User: The target is an acetyltransferase (GNAT) domain-containing protein from Paenibacillus.

Target sequence: MIKEIHLHDPELFEQVWNMQQQAYGIEALLIGFHEIPPLLETKDELMQVQEHFYGWYTDSNELAGVISYEREAPHLLQICRVMVRPDHFRKGIGRALMQYVLSMKDVHTFTICTGLKNTPAITLYEQLGFHYVRDDEVAPGVVLRTLSKTQPLTT

Starting minibinder: DYAPRIKVFLVDEETGRIVLVRVARNEEEIREIVRNAPRAGVRPGDYTLSLLTPSEGVFEKVPVRIRRQ

Structure prediction before any mutation:
Amino acid sequence: MIKEIHLHDPELFEQVWNMQQQAYGIEALLIGFHEIPPLLETKDELMQVQEHFYGWYTDSNELAGVISYEREAPHLLQICRVMVRPDHFRKGIGRALMQYVLSMKDVHTFTICTGLKNTPAITLYEQLGFHYVRDDEVAPGVVLRTLSKTQPLTT
Amino acid sequence: DYAPRIKVFLVDEETGRIVLVRVARNEEEIREIVRNAPRAGVRPGDYTLSLLTPSEGVFEKVPVRIRRQ
């Protein structure tokens, strides 16, 4: 079950915060670099983001995954966060969350950005129809890949 | 209206490490990030700002010096 969540709910906020530390901590190990945006973010900063959050819930009503996005333009949507609880890896949760967002009808372009060495994420995004856009070195040895997916606007 | 969200990476020139990441919507907010960097725990020294948007990638790298307040 995928449903919208709101971070002003203290219980949900703590679950999202903890999931963020765990999931992006694993990404940091994969890419060999721990200074990545979700791990440098504070709780106060997470509380203040203007992103839209959706949660993936288990049959026992446990929050096991989160996706967030924001609109950069009327028909341009940036997927900001995709995170899954590590004890729920390899159950297709990340794919389901992505597919939920990609089903939105008033979007022409989706963008997503991840560390170049995050091969599992890049593979998933490519399988979902994302294409390479560019690589950007944001610090020595730290390269982020931007991918995008385009679709016709639905009238 | 929609303004681009600029990801701002503050990179320590000596170590090459990212020490601060913020989001800004315009140049004035970028200046505020730099001004407030010491309060965020950034030590005095020489840094580079890498400025990135989804549409342009890293479109600018700006040297900055952070001084003790």

All structures and outcomes here are computed predictions, not measurements.

What is the expected effect of the binder mutation Ser50Tyr?

Reply: It is expected to diminish binding greatly. Ser50, on the binder's third strand, rests against target Val138 and hydrogen-bonds to its backbone. With tyrosine, the binder has no reliable placement, perhaps because the ring cannot fit so close to the target's main chain. The starting design remains the parent sequence.

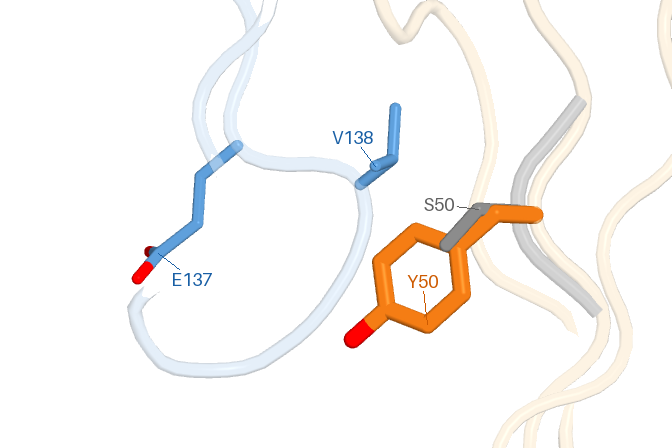
Ser50Tyr overlaid on the parent pose near target Glu137 and Val138, with the old side chain gray, the new one orange and target residues blue. Dashes in these pictures mark polar contacts in a single prediction; the text goes by what most predictions agree on, which may be fewer bonds.

User: If the parent sequence acquires Ser50Met, which way does binding move?

Reply: Sharply downward, the prediction says, so serine stays. Again no trustworthy pose emerges. Methionine is flexible, but it is long and lacks the hydroxyl that bonds to target Val138, which suggests the same shortage of room.

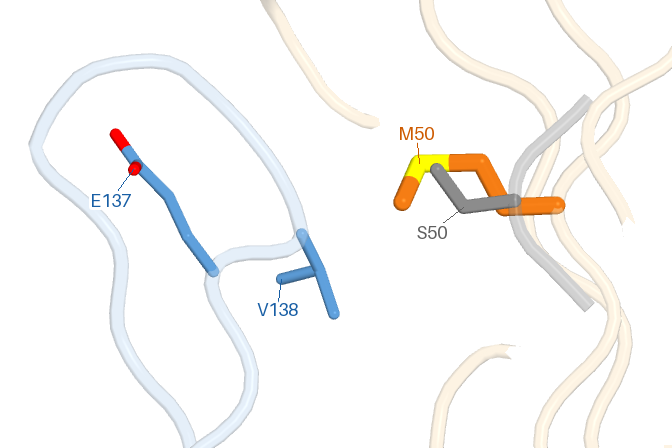
Ser50Met beside target Glu137 and Val138.

User: Does Arg17His strengthen binding?

Reply: No, predicted binding stays about the same, and the parent sequence is kept. Arg17, in a binder loop, forms a salt bridge with target Glu35, whereas the shorter, mostly neutral histidine only grazes it. That charge pair apparently contributes little.

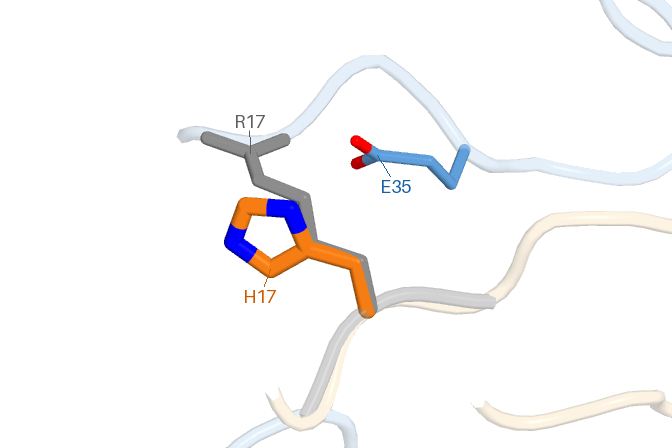
Arg17His beside target Glu35.

User: What should I expect from Arg5Tyr together with Ser50Val?

Reply: Essentially no effect on predicted binding, so neither is adopted. In a binder loop, Arg5 forms a salt bridge with target Glu70 and a backbone hydrogen bond to Glu72, lying against both; tyrosine keeps only the Glu70 packing. Binder Val50 still touches target Val138, without serine's hydrogen bond. Compactness may therefore matter more than the hydroxyl at position 50, though the two mutations could offset each other.

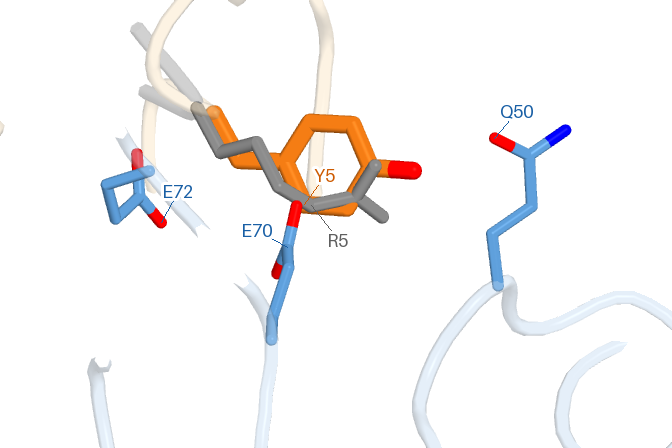
Arg5Tyr near target Gln50, Glu70 and Glu72.

User: Which direction would binding take with Gly57Tyr?

Reply: Downward, according to the prediction, and glycine is retained. Gly57, on the binder's fourth strand, lightly brushes target Arg134 and Asp136. The tyrosine variant cannot be placed with confidence. Its ring may crowd this stretch of the target, or the binder may need glycine's backbone freedom.

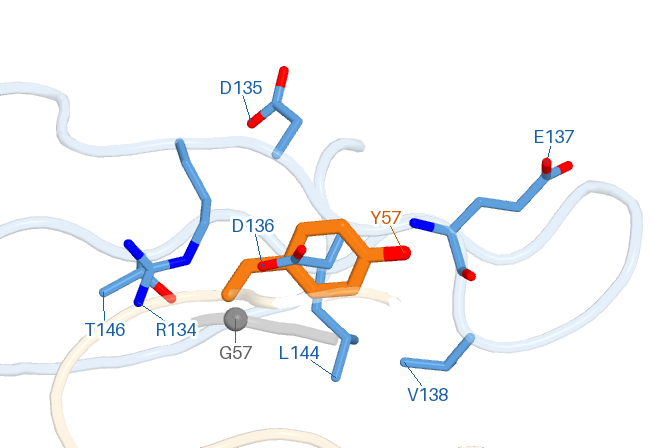
Gly57Tyr overlaid on the parent pose near target Arg134 through Val138, Leu144 and Thr146.

User: Do Lys7Leu and Phe59Leu together strengthen binding?

Reply: Yes, predicted binding becomes much stronger, and both enter the parent sequence. On the binder's first strand, Lys7 skims target Gln78, while Leu7 skims the more hydrophobic Cys113 and Leu144. On the fourth strand, Phe59 has no consistent partner, but Leu59 settles against target Asp136.

Elsewhere, binder Ile18 gains packing with target Glu35, and binder Leu52 with target Val138. Binder Pro54 and Val58 lose their backbone hydrogen bonds to target Arg134 and Asp136, respectively, while binder Arg5 stops packing against target Glu72 and nears the like-charged Arg81. Better packing plausibly outweighs these costs, but neither mutation can be credited alone.

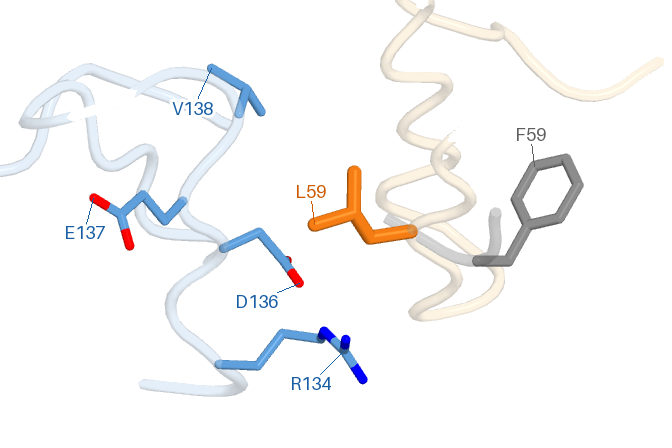
Phe59Leu near target Arg134, Asp136, Glu137 and Val138.

User: What is Tyr2Val expected to do?

Reply: It is expected to diminish binding, so tyrosine stays. Tyr2, in the binder's opening loop, lies across target Arg71, Glu72, Ala73 and Pro74. Valine keeps the others but misses Pro74. Aromatic rings often stack well on proline, and a short branched side chain probably cannot cover the same surface.

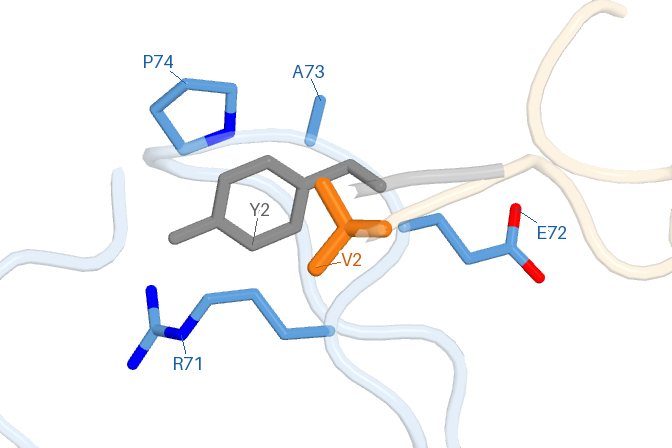
Tyr2Val beside target Arg71, Glu72, Ala73 and Pro74.

User: Suppose the parent sequence acquires Val21Ala. Where does binding go?

Reply: Upward in the prediction, and the mutation is carried forward. Val21, on the binder's second strand, contacts target Pro37 and Leu40. Alanine keeps both and adds Ile36, while binder Phe9 and Val23 also come to rest on target Pro37. The smaller side chain seems to let the sheet sit closer to this hydrophobic patch.

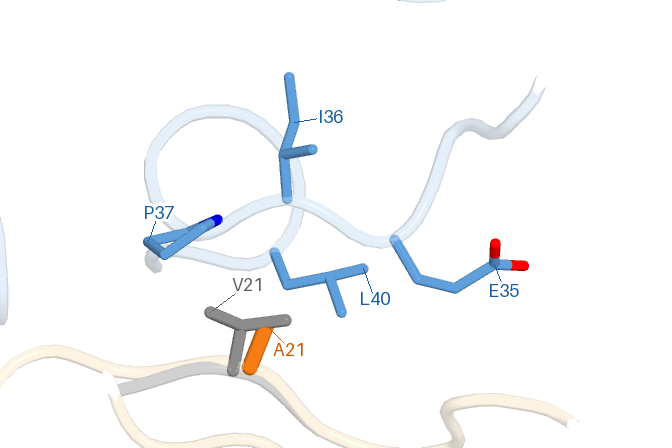
Val21Ala near target Glu35, Ile36, Pro37 and Leu40.

User: Does Leu7Pro strengthen binding?

Reply: No, modelled binding gets much weaker, and leucine remains. Proline gives up the light contacts with target Cys113 and Leu144. Binder Arg5 also loses its salt bridge to target Glu70, and binder Leu52 and Ser55 part from target Val138 and Leu76, respectively, although binder Arg25 gains target Gln50. Proline lacks a backbone amide hydrogen and may distort the first strand, which would account for such scattered losses.

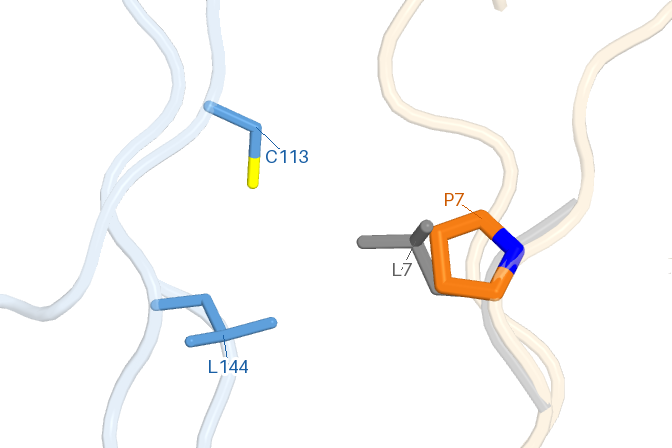
Leu7Pro near target Cys113 and Leu144.

User: What is the expected effect of combining Leu52Glu and Pro54Ser?

Reply: A large drop in predicted binding, so both are discarded. Leu52, on the binder's third strand, nestles against target Asp136, Val138 and Leu144, and Pro54 in the following loop meets target Cys113 and Thr146. The variant has no dependable pose. Glutamate would put a charge beside an acid and hydrophobic side chains, and serine could loosen the loop; this round cannot separate the two.

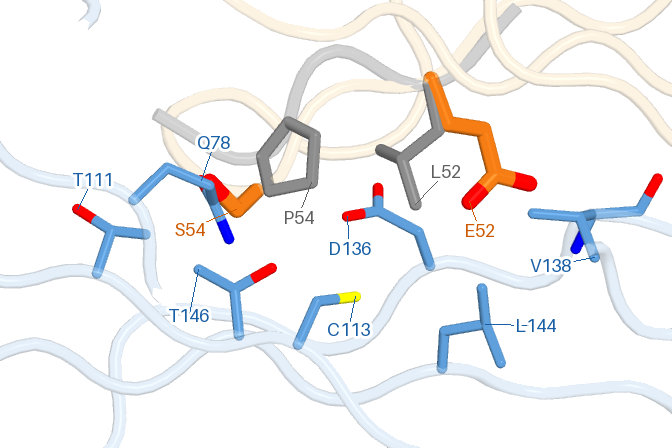
Leu52Glu and Pro54Ser overlaid on the parent pose near target Cys113, Asp136, Val138, Leu144 and Thr146.

User: Which way would Tyr2Arg move binding?

Reply: Steeply downward, as modelled, leaving the parent sequence unchanged. Where tyrosine covers target Arg71 through Pro74, arginine only grazes Arg71 and Glu72. Binder Ala21, Arg22 and Ser55 also lose their packing against target Leu40, Glu45 and Leu76, respectively. Together with the valine result, this suggests that the ring helps seat the whole binder.

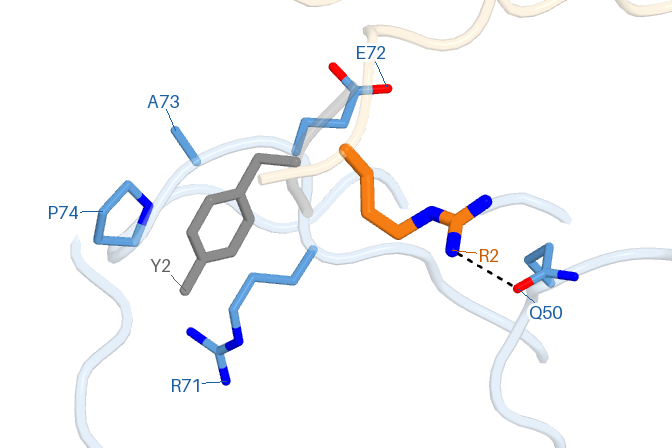
Tyr2Arg near target Gln50 and Arg71 through Pro74.

User: Does Arg22Leu make binding stronger?

Reply: No, predicted binding weakens, so arginine is kept. From the binder's second strand, Arg22 lies against target Glu45, forms a salt bridge with it and hydrogen-bonds to the backbone of target Leu40. Leucine can make neither polar interaction and only brushes target Pro37 and Glu45. A new contact between binder Arg25 and target Gln50 apparently does not compensate.

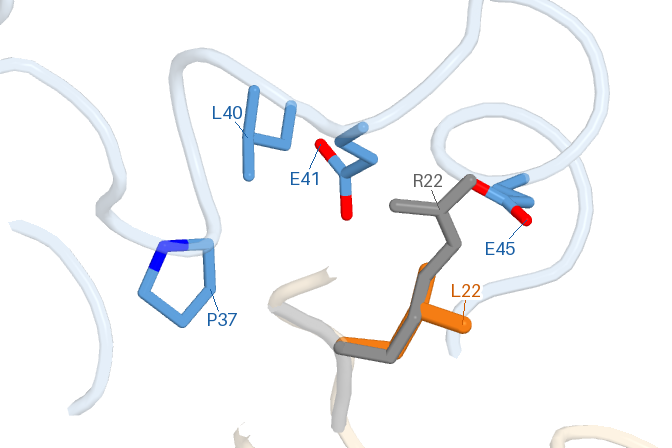
Arg22Leu near target Pro37, Leu40, Glu41 and Glu45.

User: What should Ala21Glu with Lys61Asn do to binding?

Reply: They are expected to diminish it severely, and neither is retained. Binder Ala21 fits against target Ile36, Pro37 and Leu40, while Lys61, on the binder's fourth strand, hydrogen-bonds to the backbone of target Glu137. The variant's placement is uncertain. Glutamate may be too large and charged for the hydrophobic patch, and asparagine too short to reach, but either or both could be responsible.

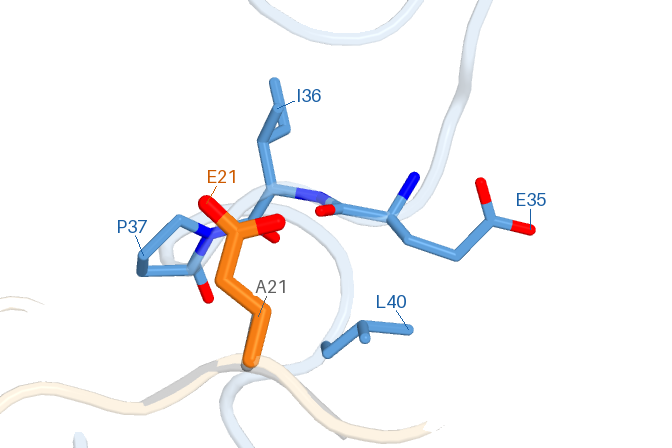
Ala21Glu overlaid on the parent pose near target Glu35, Ile36, Pro37 and Leu40.

User: If the parent sequence takes Lys61Arg, where does binding move?

Reply: Probably nowhere; the prediction stays flat, and lysine remains. Arginine preserves the hydrogen bond to the backbone of target Glu137, so either long, positively charged donor seems to serve.

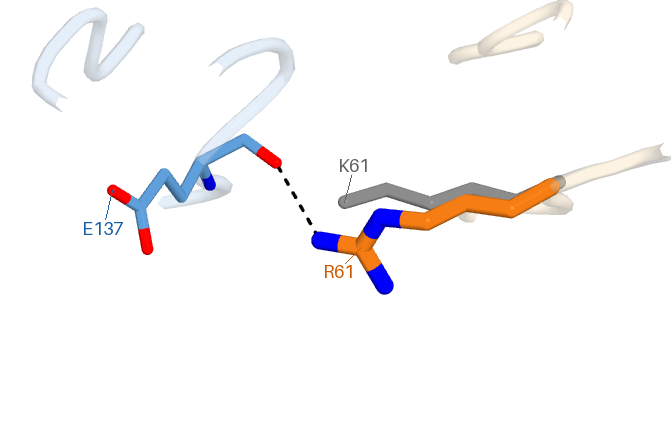
Lys61Arg beside target Glu137.

User: Do Arg22Tyr and Leu59Lys together strengthen binding?

Reply: No, computed binding is far weaker, and the pair is dropped. Binder Tyr22 still leans on target Glu45 but loses the salt bridge and the hydrogen bond to target Leu40. Binder Lys59 loses leucine's contact with target Asp136, despite their opposite charges. Binder Ala21, Val23 and Leu52 also lose packing with target Leu40, Pro37 and Val138, respectively. Both regions seem to loosen, and each mutation's share is unknown.

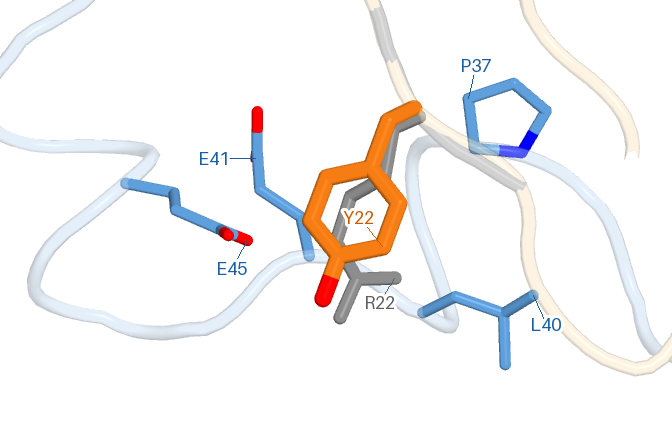
Arg22Tyr near target Pro37, Leu40, Glu41 and Glu45.

User: What is the expected effect of Val58Lys?

Reply: It is expected to enhance binding, and it joins the parent sequence. Val58, on the binder's fourth strand, has no stable target contact at this stage. Lysine only just reaches target Arg134, a like charge, and binder Arg25 loses a salt bridge with target Glu70. These contacts do not explain the gain.

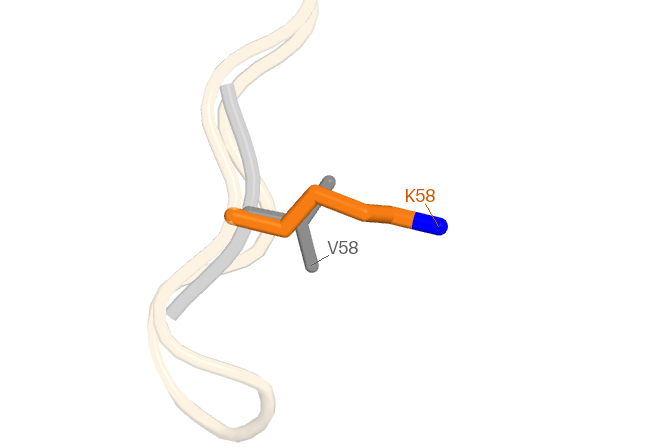
Val58Lys, with no target residue close enough to be drawn.

User: Which direction does binding take with Arg22Tyr plus Ser50Met?

Reply: Far downward in the prediction, so the parent sequence stands. The mutations remove the side chains that hydrogen-bond to the target backbone at Leu40 and Val138, along with the charge that pairs with target Glu45. No convincing pose remains. Ser50Met is already very damaging alone in an earlier round, so this says little about tyrosine at binder position 22.

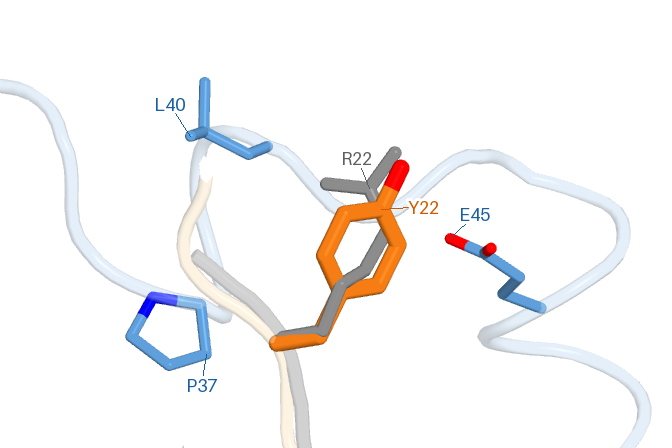
Arg22Tyr overlaid on the parent pose near target Pro37, Leu40 and Glu45.

User: Does Leu7Trp strengthen binding?

Reply: No, predicted binding stays about the same, and leucine is kept. Binder Leu7 only skims target Pro37, Cys113 and Leu144, whereas tryptophan presses against them all. There seems to be room for a large ring, but filling it brings no evident benefit.

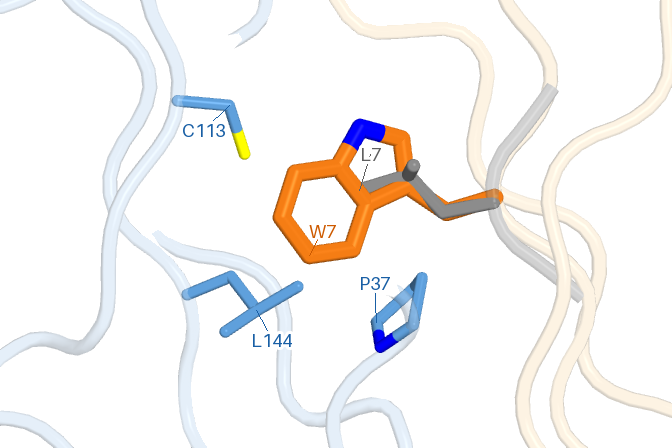
Leu7Trp near target Pro37, Cys113 and Leu144.

User: Which design comes out best overall?

Reply: The one carrying Lys7Leu, Val21Ala, Val58Lys and Phe59Leu. It is predicted to bind far better than the start, and its interface is modelled with confidence.

Final sequence: DYAPRILVFLVDEETGRIVLARVARNEEEIREIVRNAPRAGVRPGDYTLSLLTPSEGKLEKVPVRIRRQ

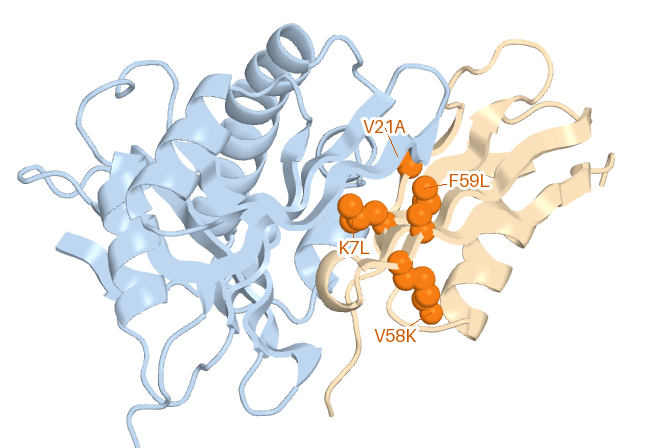
The final complex, with the target pale blue, the binder pale orange and the side chains that differ from the start as orange spheres.

User: What does this target want from a binder?

Reply: The predictions favor a close-fitting sheet with nonpolar side chains facing the target. Alanine at binder position 21 suits target Ile36, Pro37 and Leu40, while binder Phe9 and Leu52 cover target Val138 and Leu144. Binder position 50 appears to need something compact, such as serine. Leucines at binder positions 7 and 59 are favored as a pair, and lysine at 58 helps for no clear reason.

Around that surface, the predictions favor binder Tyr2 across target Arg71 to Pro74, and binder Arg22 pairing with target Glu45. There is latitude for lysine or arginine at binder position 61, arginine or histidine at 17, and leucine or tryptophan at 7.

In the binder, they argue against bulk at 50, tyrosine at 57, proline at 7, valine or arginine at 2, and leucine at 22. Glutamate at 21 or 52, facing hydrophobic target residues, also looks unfavorable, though that evidence comes only from paired mutations.